The target is the putative sulfur carrier protein NMB0681 from Neisseria meningitidis serogroup B.

Target sequence: MNSETLDVTGLKCPLPILRAKKALAQMQQGDVLTVLATDGGAPGDFEAFCRQTGHVLLDASEQDGVFTLVVQHK

Starting antibody Fv, with heavy (HC) and light (LC) chains each numbered sequentially: VH: QVQLVQSGAEVKKPGASVKVSCKGSGYTFTDHNMHWVRQAPGQRLEWIGEIDLPKDVIRYNQKFKGRVTLTVDISASTAYMELSSLRSEDTAVYYCARDEDILIPGAIWGQGTLVTVSS VL: DVVMTQSPLSLPVTPGEPASISCRSSQSLSDSDGITILNWYLQKPGQSPQLLIYGASNRFSGVPDRFSGSGSGTDFTLKISRVEAEDVGVYYCMQDTWYPTTFGQGTKVEIK

A model of the two together, with the target as the first chain:
Amino acid sequence: MNSETLDVTGLKCPLPILRAKKALAQMQQGDVLTVLATDGGAPGDFEAFCRQTGHVLLDASEQDGVFTLVVQHK
Amino acid sequence: QVQLVQSGAEVKKPGASVKVSCKGSGYTFTDHNMHWVRQAPGQRLEWIGEIDLPKDVIRYNQKFKGRVTLTVDISASTAYMELSSLRSEDTAVYYCARDEDILIPGAIWGQGTLVTVSS
Amino acid sequence: DVVMTQSPLSLPVTPGEPASISCRSSQSLSDSDGITILNWYLQKPGQSPQLLIYGASNRFSGVPDRFSGSGSGTDFTLKISRVEAEDVGVYYCMQDTWYPTTFGQGTKVEIK
């Protein structure tokens, strides 16, 4: 079970979710991707993405304008 | 048939506010992002911000944050840009621009609204 | 902010001849993912900007095929294979990959 961090801060929609999708495609079941984003649409995008794909959104938090989105590969 | 029609030219004094409208027609208003961009005389285009209507998210250029407010009236298919505490350097043509889709920002532009700020 | 730098700033052309405009970004607009939000616009005298090229290389609907775009990373080019009189105006590149969206300073194309 591996853990990776993806820094997509500064990127505008739709690039954060597209970068995360690519990263997850290189990962295995149960692996965890932590995404750092600043685009205001990112929390909703990741929630919808996980709902559609079956990946699990373990956490979605914000500190100082940075969203931390923790995704577990299905 | 997609059209963005903006409100008429405005003349304002320093310190006042201006609210520019942009009415969209020929498409489903809530399916597309709306950007606001300005062009001062002889200057490059400058992005002010956008309303992401599908996601209900507003994004501002930090240069204007605190002075600009972007709003919509969905029932009227109209977007608004309000700029406060006007200065002479805010004299510009203000444009609204609609995305075609998420990967094609700023595809269709309104005709522009000249805002002149003079004492 | 990502700075978009165009060259030349002024481009006198003869009708029927090719033209080429360069746009360079201060930060990469694409990486190994291949998605680039880089547009080219034409602003004809007295008009609002009109979209020519999106995604660095894709012609927008209704744009003549004499216009083409290319480039990746930090270097982008707009080409007009045979300039027509109706092509005069100011050409802008725009990036929307990085917050905030930024434009180049413009290239004025004129008939000489």

All structures and binding outcomes here are computed predictions, with no measured affinities behind them.

## Candidate 1

HC K55W with LC S32Q/D96Y/W98M is predicted to bind far worse than the starting design, which remains the parent. In the parent, HC K55 and LC D96 form salt bridges with target D45 and K12, respectively. LC S32 hydrogen-bonds to target K22, and LC W98 rests against target G10 and L11. The candidate has no reliable pose, and no single substitution can be blamed.

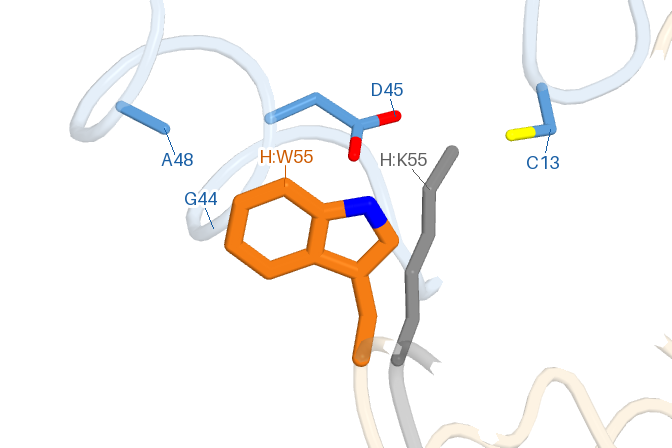
HC K55W near target C13, G44, D45 and A48, with the old side chain gray, the new one orange and target residues blue. Only one of the repeated predictions is pictured each time, with dashes for its possible hydrogen bonds; the text follows the consensus of the predictions, so the two can differ.

## Candidate 2

LC W98Y/Y99S is predicted to bind about as well as the parent and is not kept. LC Y98 covers target G10 and L11 as tryptophan does. LC S99 retains the contact with target K12 and the hydrogen bond to target G10, which joins two backbones and so needs no particular side chain.

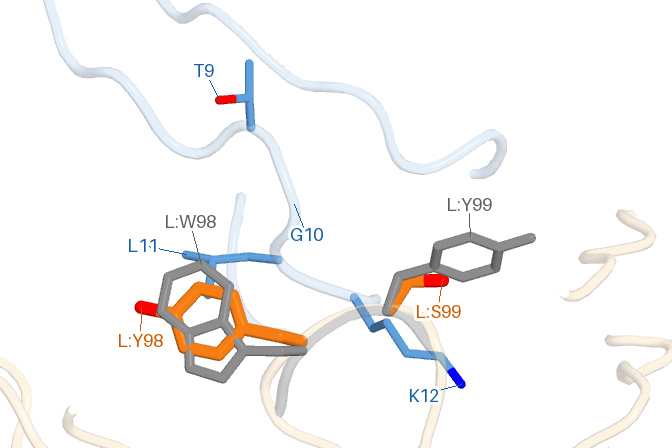
LC W98Y/Y99S beside target T9, G10, L11 and K12.

## Candidate 3

LC W98V is strongly disfavored by the calculation. With the tryptophan gone from target G10 and L11, no dependable pose emerges. Glycine leaves the backbone exposed, a surface that a flat ring probably covers better than a short, branched valine.

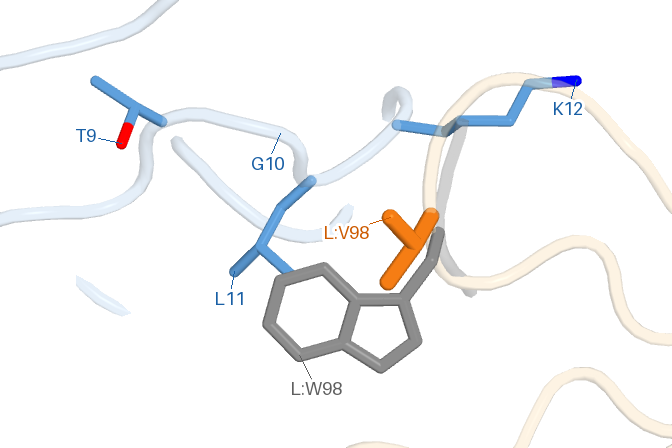
LC W98V beside target T9, G10, L11 and K12.

## Candidate 4

LC S32W/T97L/Y99L/T101I is expected to be a weaker binder. The parent's LC T97, Y99 and T101 all meet target K12, while LC S32 bonds to target K22. The replacements remove four hydroxyl groups, but the pose is too uncertain to show which changes matter.

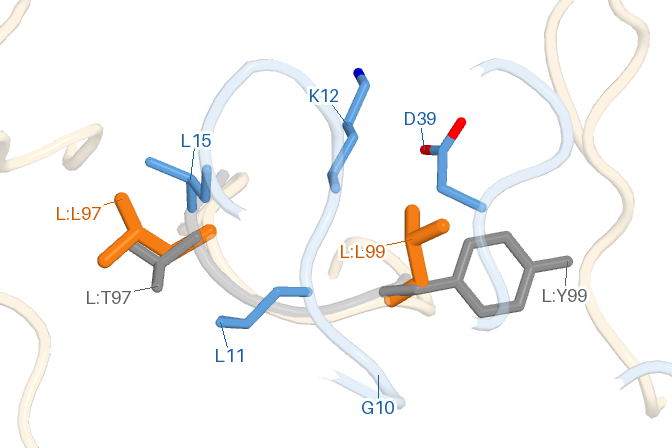
LC T97L/Y99L near target G10, K12, L15 and D39.

## Candidate 5

With LC D33Y/W98Q, the antibody is predicted to bind much worse. It gives up both the aspartate that pairs with target R19 and K22 and the ring over target G10 and L11. Either loss could contribute, and the new side chains cannot be placed reliably.

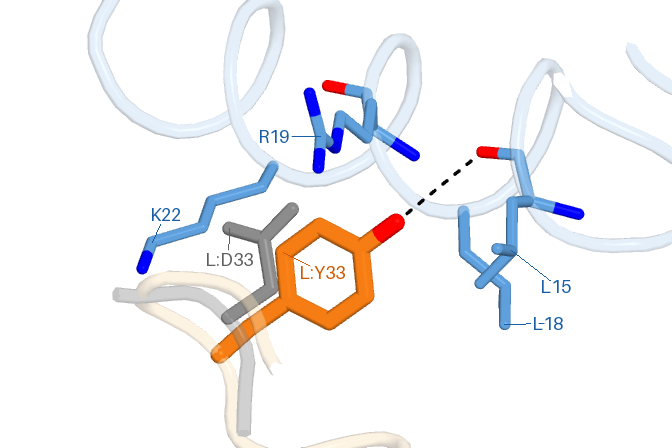
LC D33Y near target L15, L18, R19 and K22.

## Candidate 6

The calculation disfavors LC D96Y/T97Y. In the parent, LC D96 pairs with target K12, while LC T97 bonds to that lysine's backbone and touches target L15. The new geometry is unresolved, so lost charge and crowding are only possible explanations.

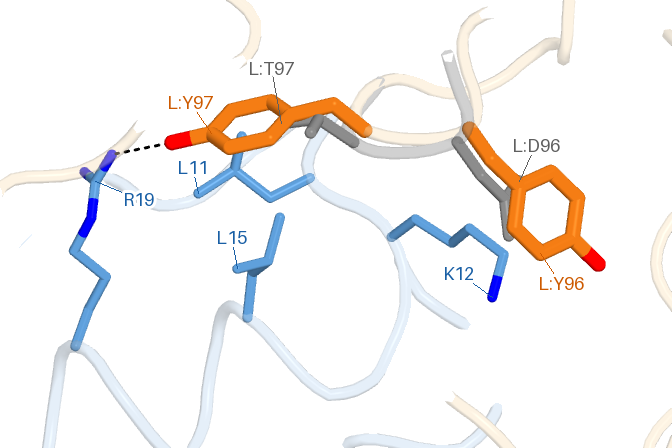
LC D96Y/T97Y near target L11, K12, L15 and R19.

## Candidate 7

HC D101T leaves predicted binding essentially unchanged, and the parent stays. Neither residue makes a lasting target contact. HC R59 gains packing against target D39 and G40, without evident benefit.

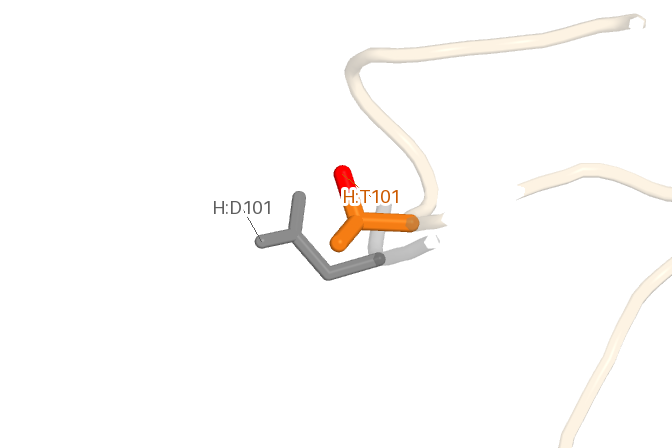
HC D101T, with no target residue near enough to draw.

## Candidate 8

HC E50W/V57Q/I102V with LC D33I is expected to be a far weaker binder. Two acids disappear: HC E50, which pairs with target K12, and LC D33, which pairs with target R19 and K22. The other substitutions alter residues lying against target G40, C13 and P14. These effects cannot be separated, and no trustworthy pose results.

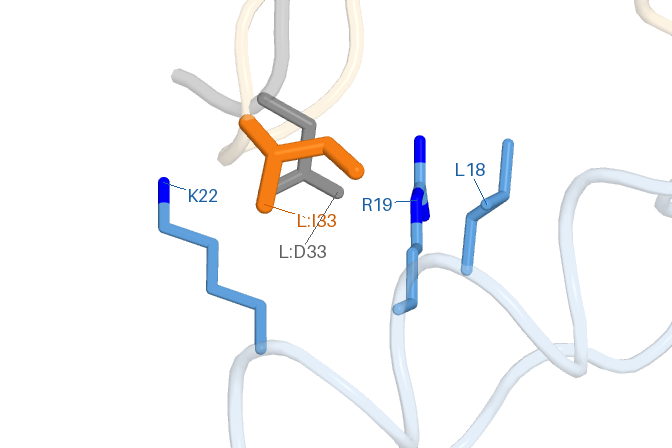
LC D33I near target L18, R19 and K22.

## Candidate 9

HC D52V is predicted to bind far worse. The aspartate only grazes target C13, and the valine variant has no settled pose, so contacts do not explain the drop. The aspartate may help shape its own loop.

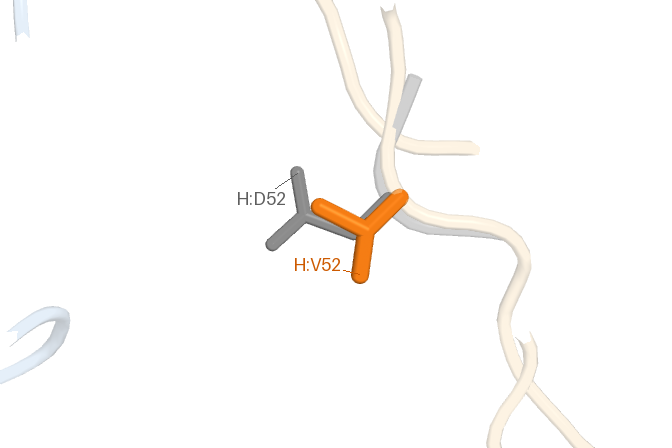
HC D52V, with the old binder overlaid on the new pose and no target residue within drawing range.

## Candidate 10

LC D96W/T97L is heavily disfavored by the calculation. Tryptophan cannot replace the salt bridge to target K12, and leucine enlarges the residue touching target L15. The new contacts are uncertain, but the result fits a need for the acid at LC 96.

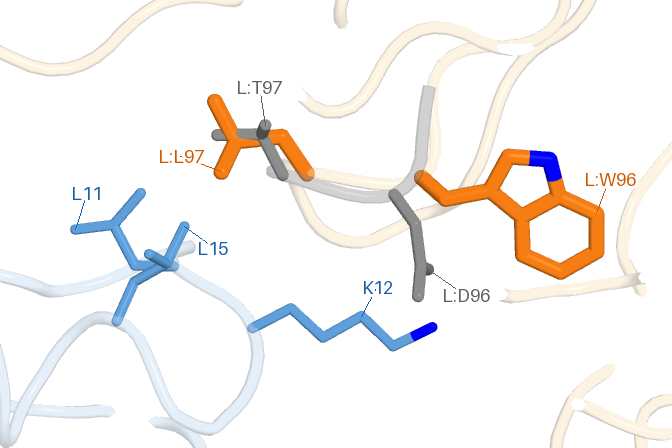
LC D96W/T97L near target L11, K12 and L15.

## Candidate 11

For HC R59N with LC D31Q/D33W/Y99Q, much weaker binding is expected. Neutral residues replace the charged partners of target D39, R19 and K22, and the tyrosine beside target K12 also changes. Lost charge pairing is a plausible cause, though there is no reliable pose to confirm it.

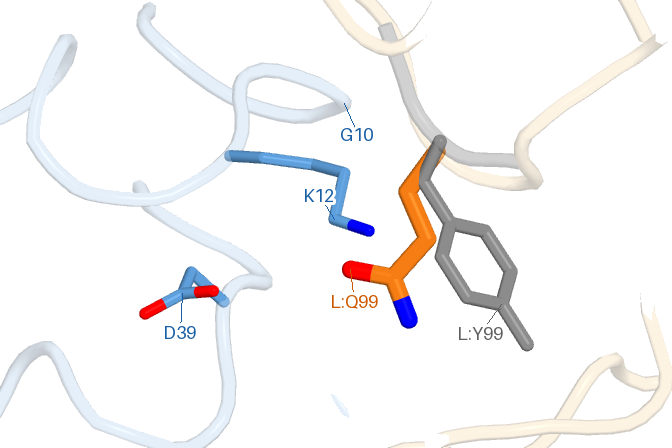
LC Y99Q near target G10, K12 and D39.

## Candidate 12

LC S32W is predicted to bind worse. Tryptophan lies against target R19 and K22 and keeps the backbone hydrogen bond to the latter, but loses serine's side-chain bond. Elsewhere, HC I102 leaves target C13 and LC D33 loses its salt bridge to target K22. The bulky ring may shift the fit.

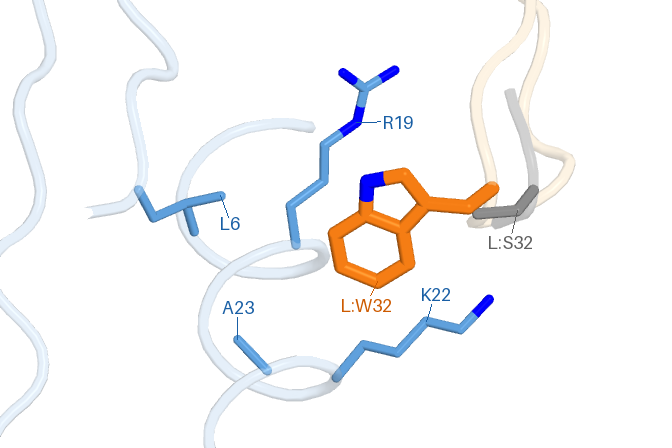
LC S32W near target L6, R19, K22 and A23.

## Candidate 13

The calculation rates LC Y99Q about level with the parent, which is retained. Like tyrosine, glutamine bonds through its backbone to target G10 and touches target K12, suggesting that the ring is dispensable. The salt bridge from LC D33 to target K22 disappears here too, so its loss alone is unlikely to explain candidate 12.

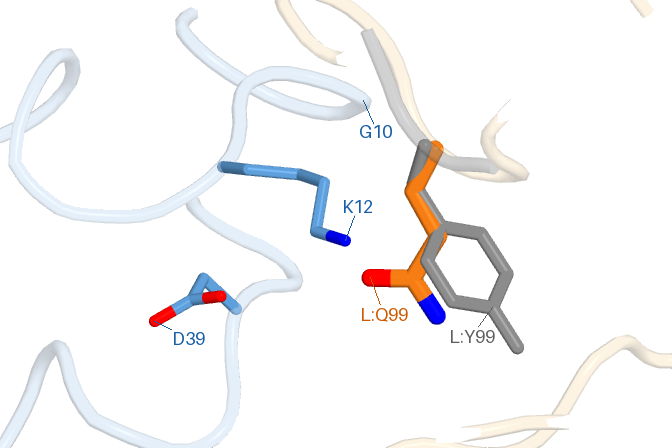
LC Y99Q beside target G10, K12 and D39.

## Candidate 14

LC S32F is predicted to bind better and becomes the parent. Phenylalanine trades serine's hydrogen bonds to target K22 for packing against target R19, whose long side chain and flat charged group suit an aromatic ring. The disfavored tryptophan also reaches that arginine, so the smaller ring probably fits with less disturbance.

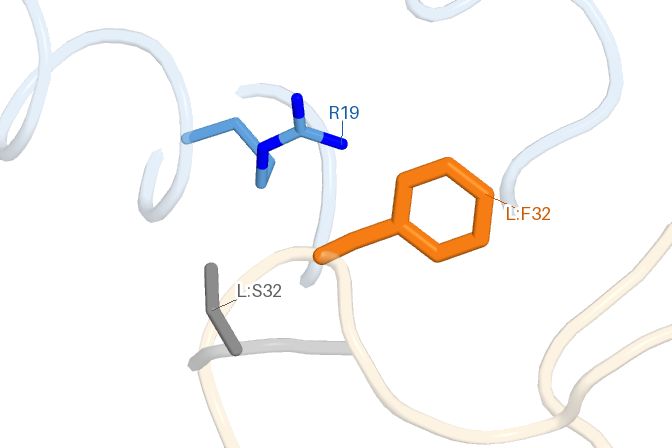
LC S32F near target R19, with the old binder overlaid on the new pose.

## Candidate 15

HC I102P with LC T97L/Y99L/T101I is expected to be a weaker binder than the new parent. Both leucines preserve the earlier contacts. However, HC P102 keeps target P14 while losing target C13, and LC I101 cannot hydrogen-bond to target K12 as threonine does. HC R59 also approaches that like-charged lysine, and LC F32 leaves target R19. Any of these changes may contribute.

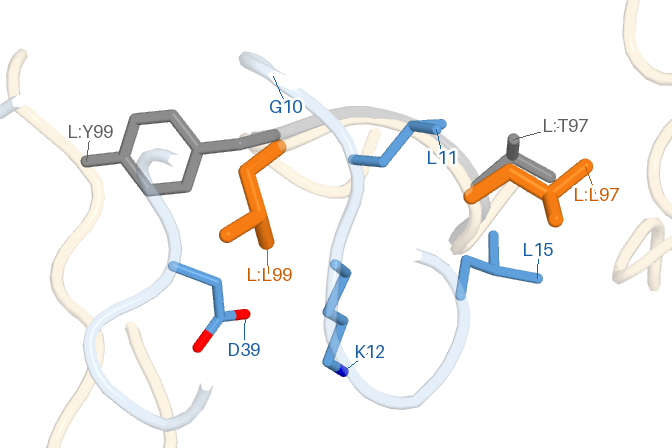
LC T97L/Y99L beside target G10, K12, L15 and D39.

## Candidate 16

HC N33D with LC Y99L is slightly favored by the calculation and is carried forward. LC L99 keeps tyrosine's contacts and adds target D39, while HC 33 has no persistent target contact before or after. Some contacts lapse, including LC F32 with target R19 and the hydrogen bond from LC T101 to target K12. Neither substitution can be credited alone.

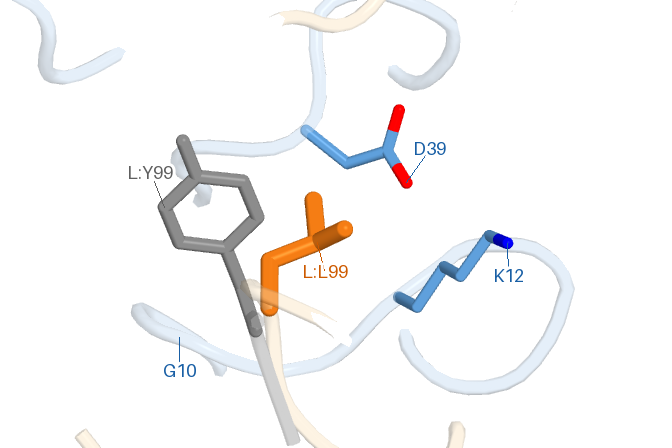
LC Y99L near target G10, K12 and D39.

## Candidate 17

HC L53P/L103E/G106A with LC T36I is expected to be a stronger binder and becomes the parent. None of the new residues touches the target consistently, and HC 103 gives up target P14. LC F32 regains target R19, while HC K55 loses its salt bridge to target D45, and packing on target G40 and L15 diminishes. Contacts do not readily explain the gain, which may reflect altered loop shapes.

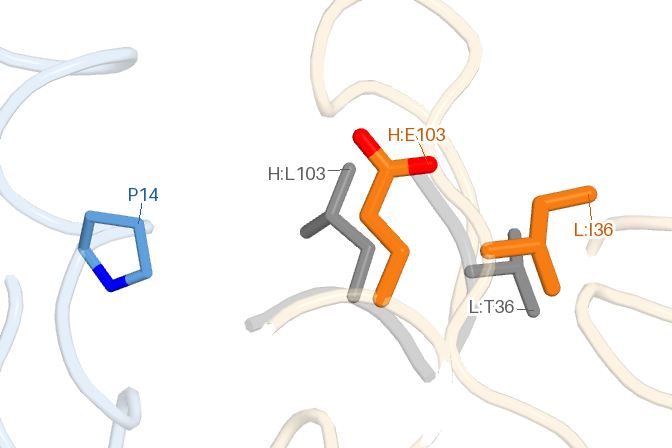
HC L103E and LC T36I, shown with target P14.

## Candidate 18

LC I35W/D96E/W98M/L99Y is predicted to bind far worse, so the parent stands. It enlarges a residue that merely brushes target L18, lengthens the acid paired with target K12, removes the ring over target G10 and L11, and restores LC Y99. No reliable pose emerges, though candidate 3 makes the lost ring a reasonable suspect.

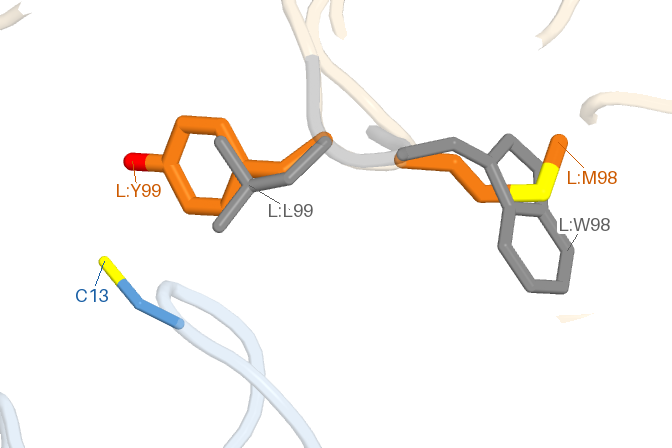
LC W98M/L99Y with target C13, the old binder overlaid on the new pose.

## The resulting design

Candidate 17 is the best overall: VH: QVQLVQSGAEVKKPGASVKVSCKGSGYTFTDHDMHWVRQAPGQRLEWIGEIDPPKDVIRYNQKFKGRVTLTVDISASTAYMELSSLRSEDTAVYYCARDEDIEIPAAIWGQGTLVTVSS VL: DVVMTQSPLSLPVTPGEPASISCRSSQSLSDFDGIIILNWYLQKPGQSPQLLIYGASNRFSGVPDRFSGSGSGTDFTLKISRVEAEDVGVYYCMQDTWLPTTFGQGTKVEIK

It carries HC N33D/L53P/L103E/G106A and LC S32F/T36I/Y99L. It is predicted to bind far better than the starting design, with moderate confidence in the modelled interface.

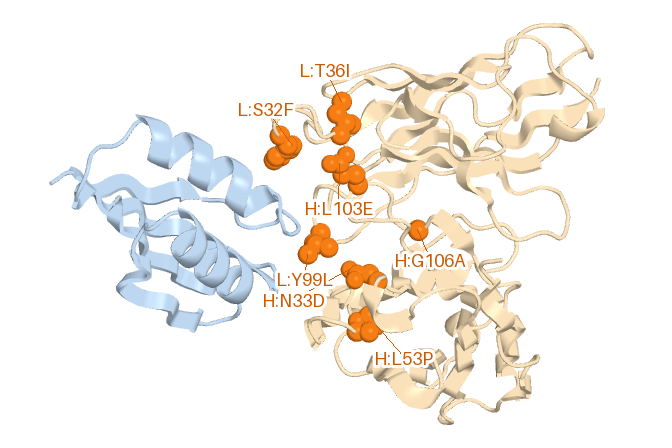
The final complex, with the target pale blue, the binder pale orange and side chains that differ from the start as orange spheres.

## What the predictions favor

The modelled interface centers on the target loop from G10 to P14. The acids HC E50 and LC D96 pair with target K12, and every candidate replacing either is disfavored, although always alongside other substitutions. The backbones of LC 97 and LC 99 bond to target K12 and G10, respectively, and LC 99 accepts varied side chains. At LC 98, the predictions favor an aromatic ring over target G10 and L11.

Around this core, HC R59 pairs with target D39, and hydrophobic HC I102 meets target P14. Phenylalanine is favored at LC 32, where it ends up against target L11, L15 and R19. The starting salt bridges to target D45 and K22 appear less essential.

The predictions argue against valine at LC 98 or HC 52, tryptophan at LC 32, and combinations that disturb the acids around target K12.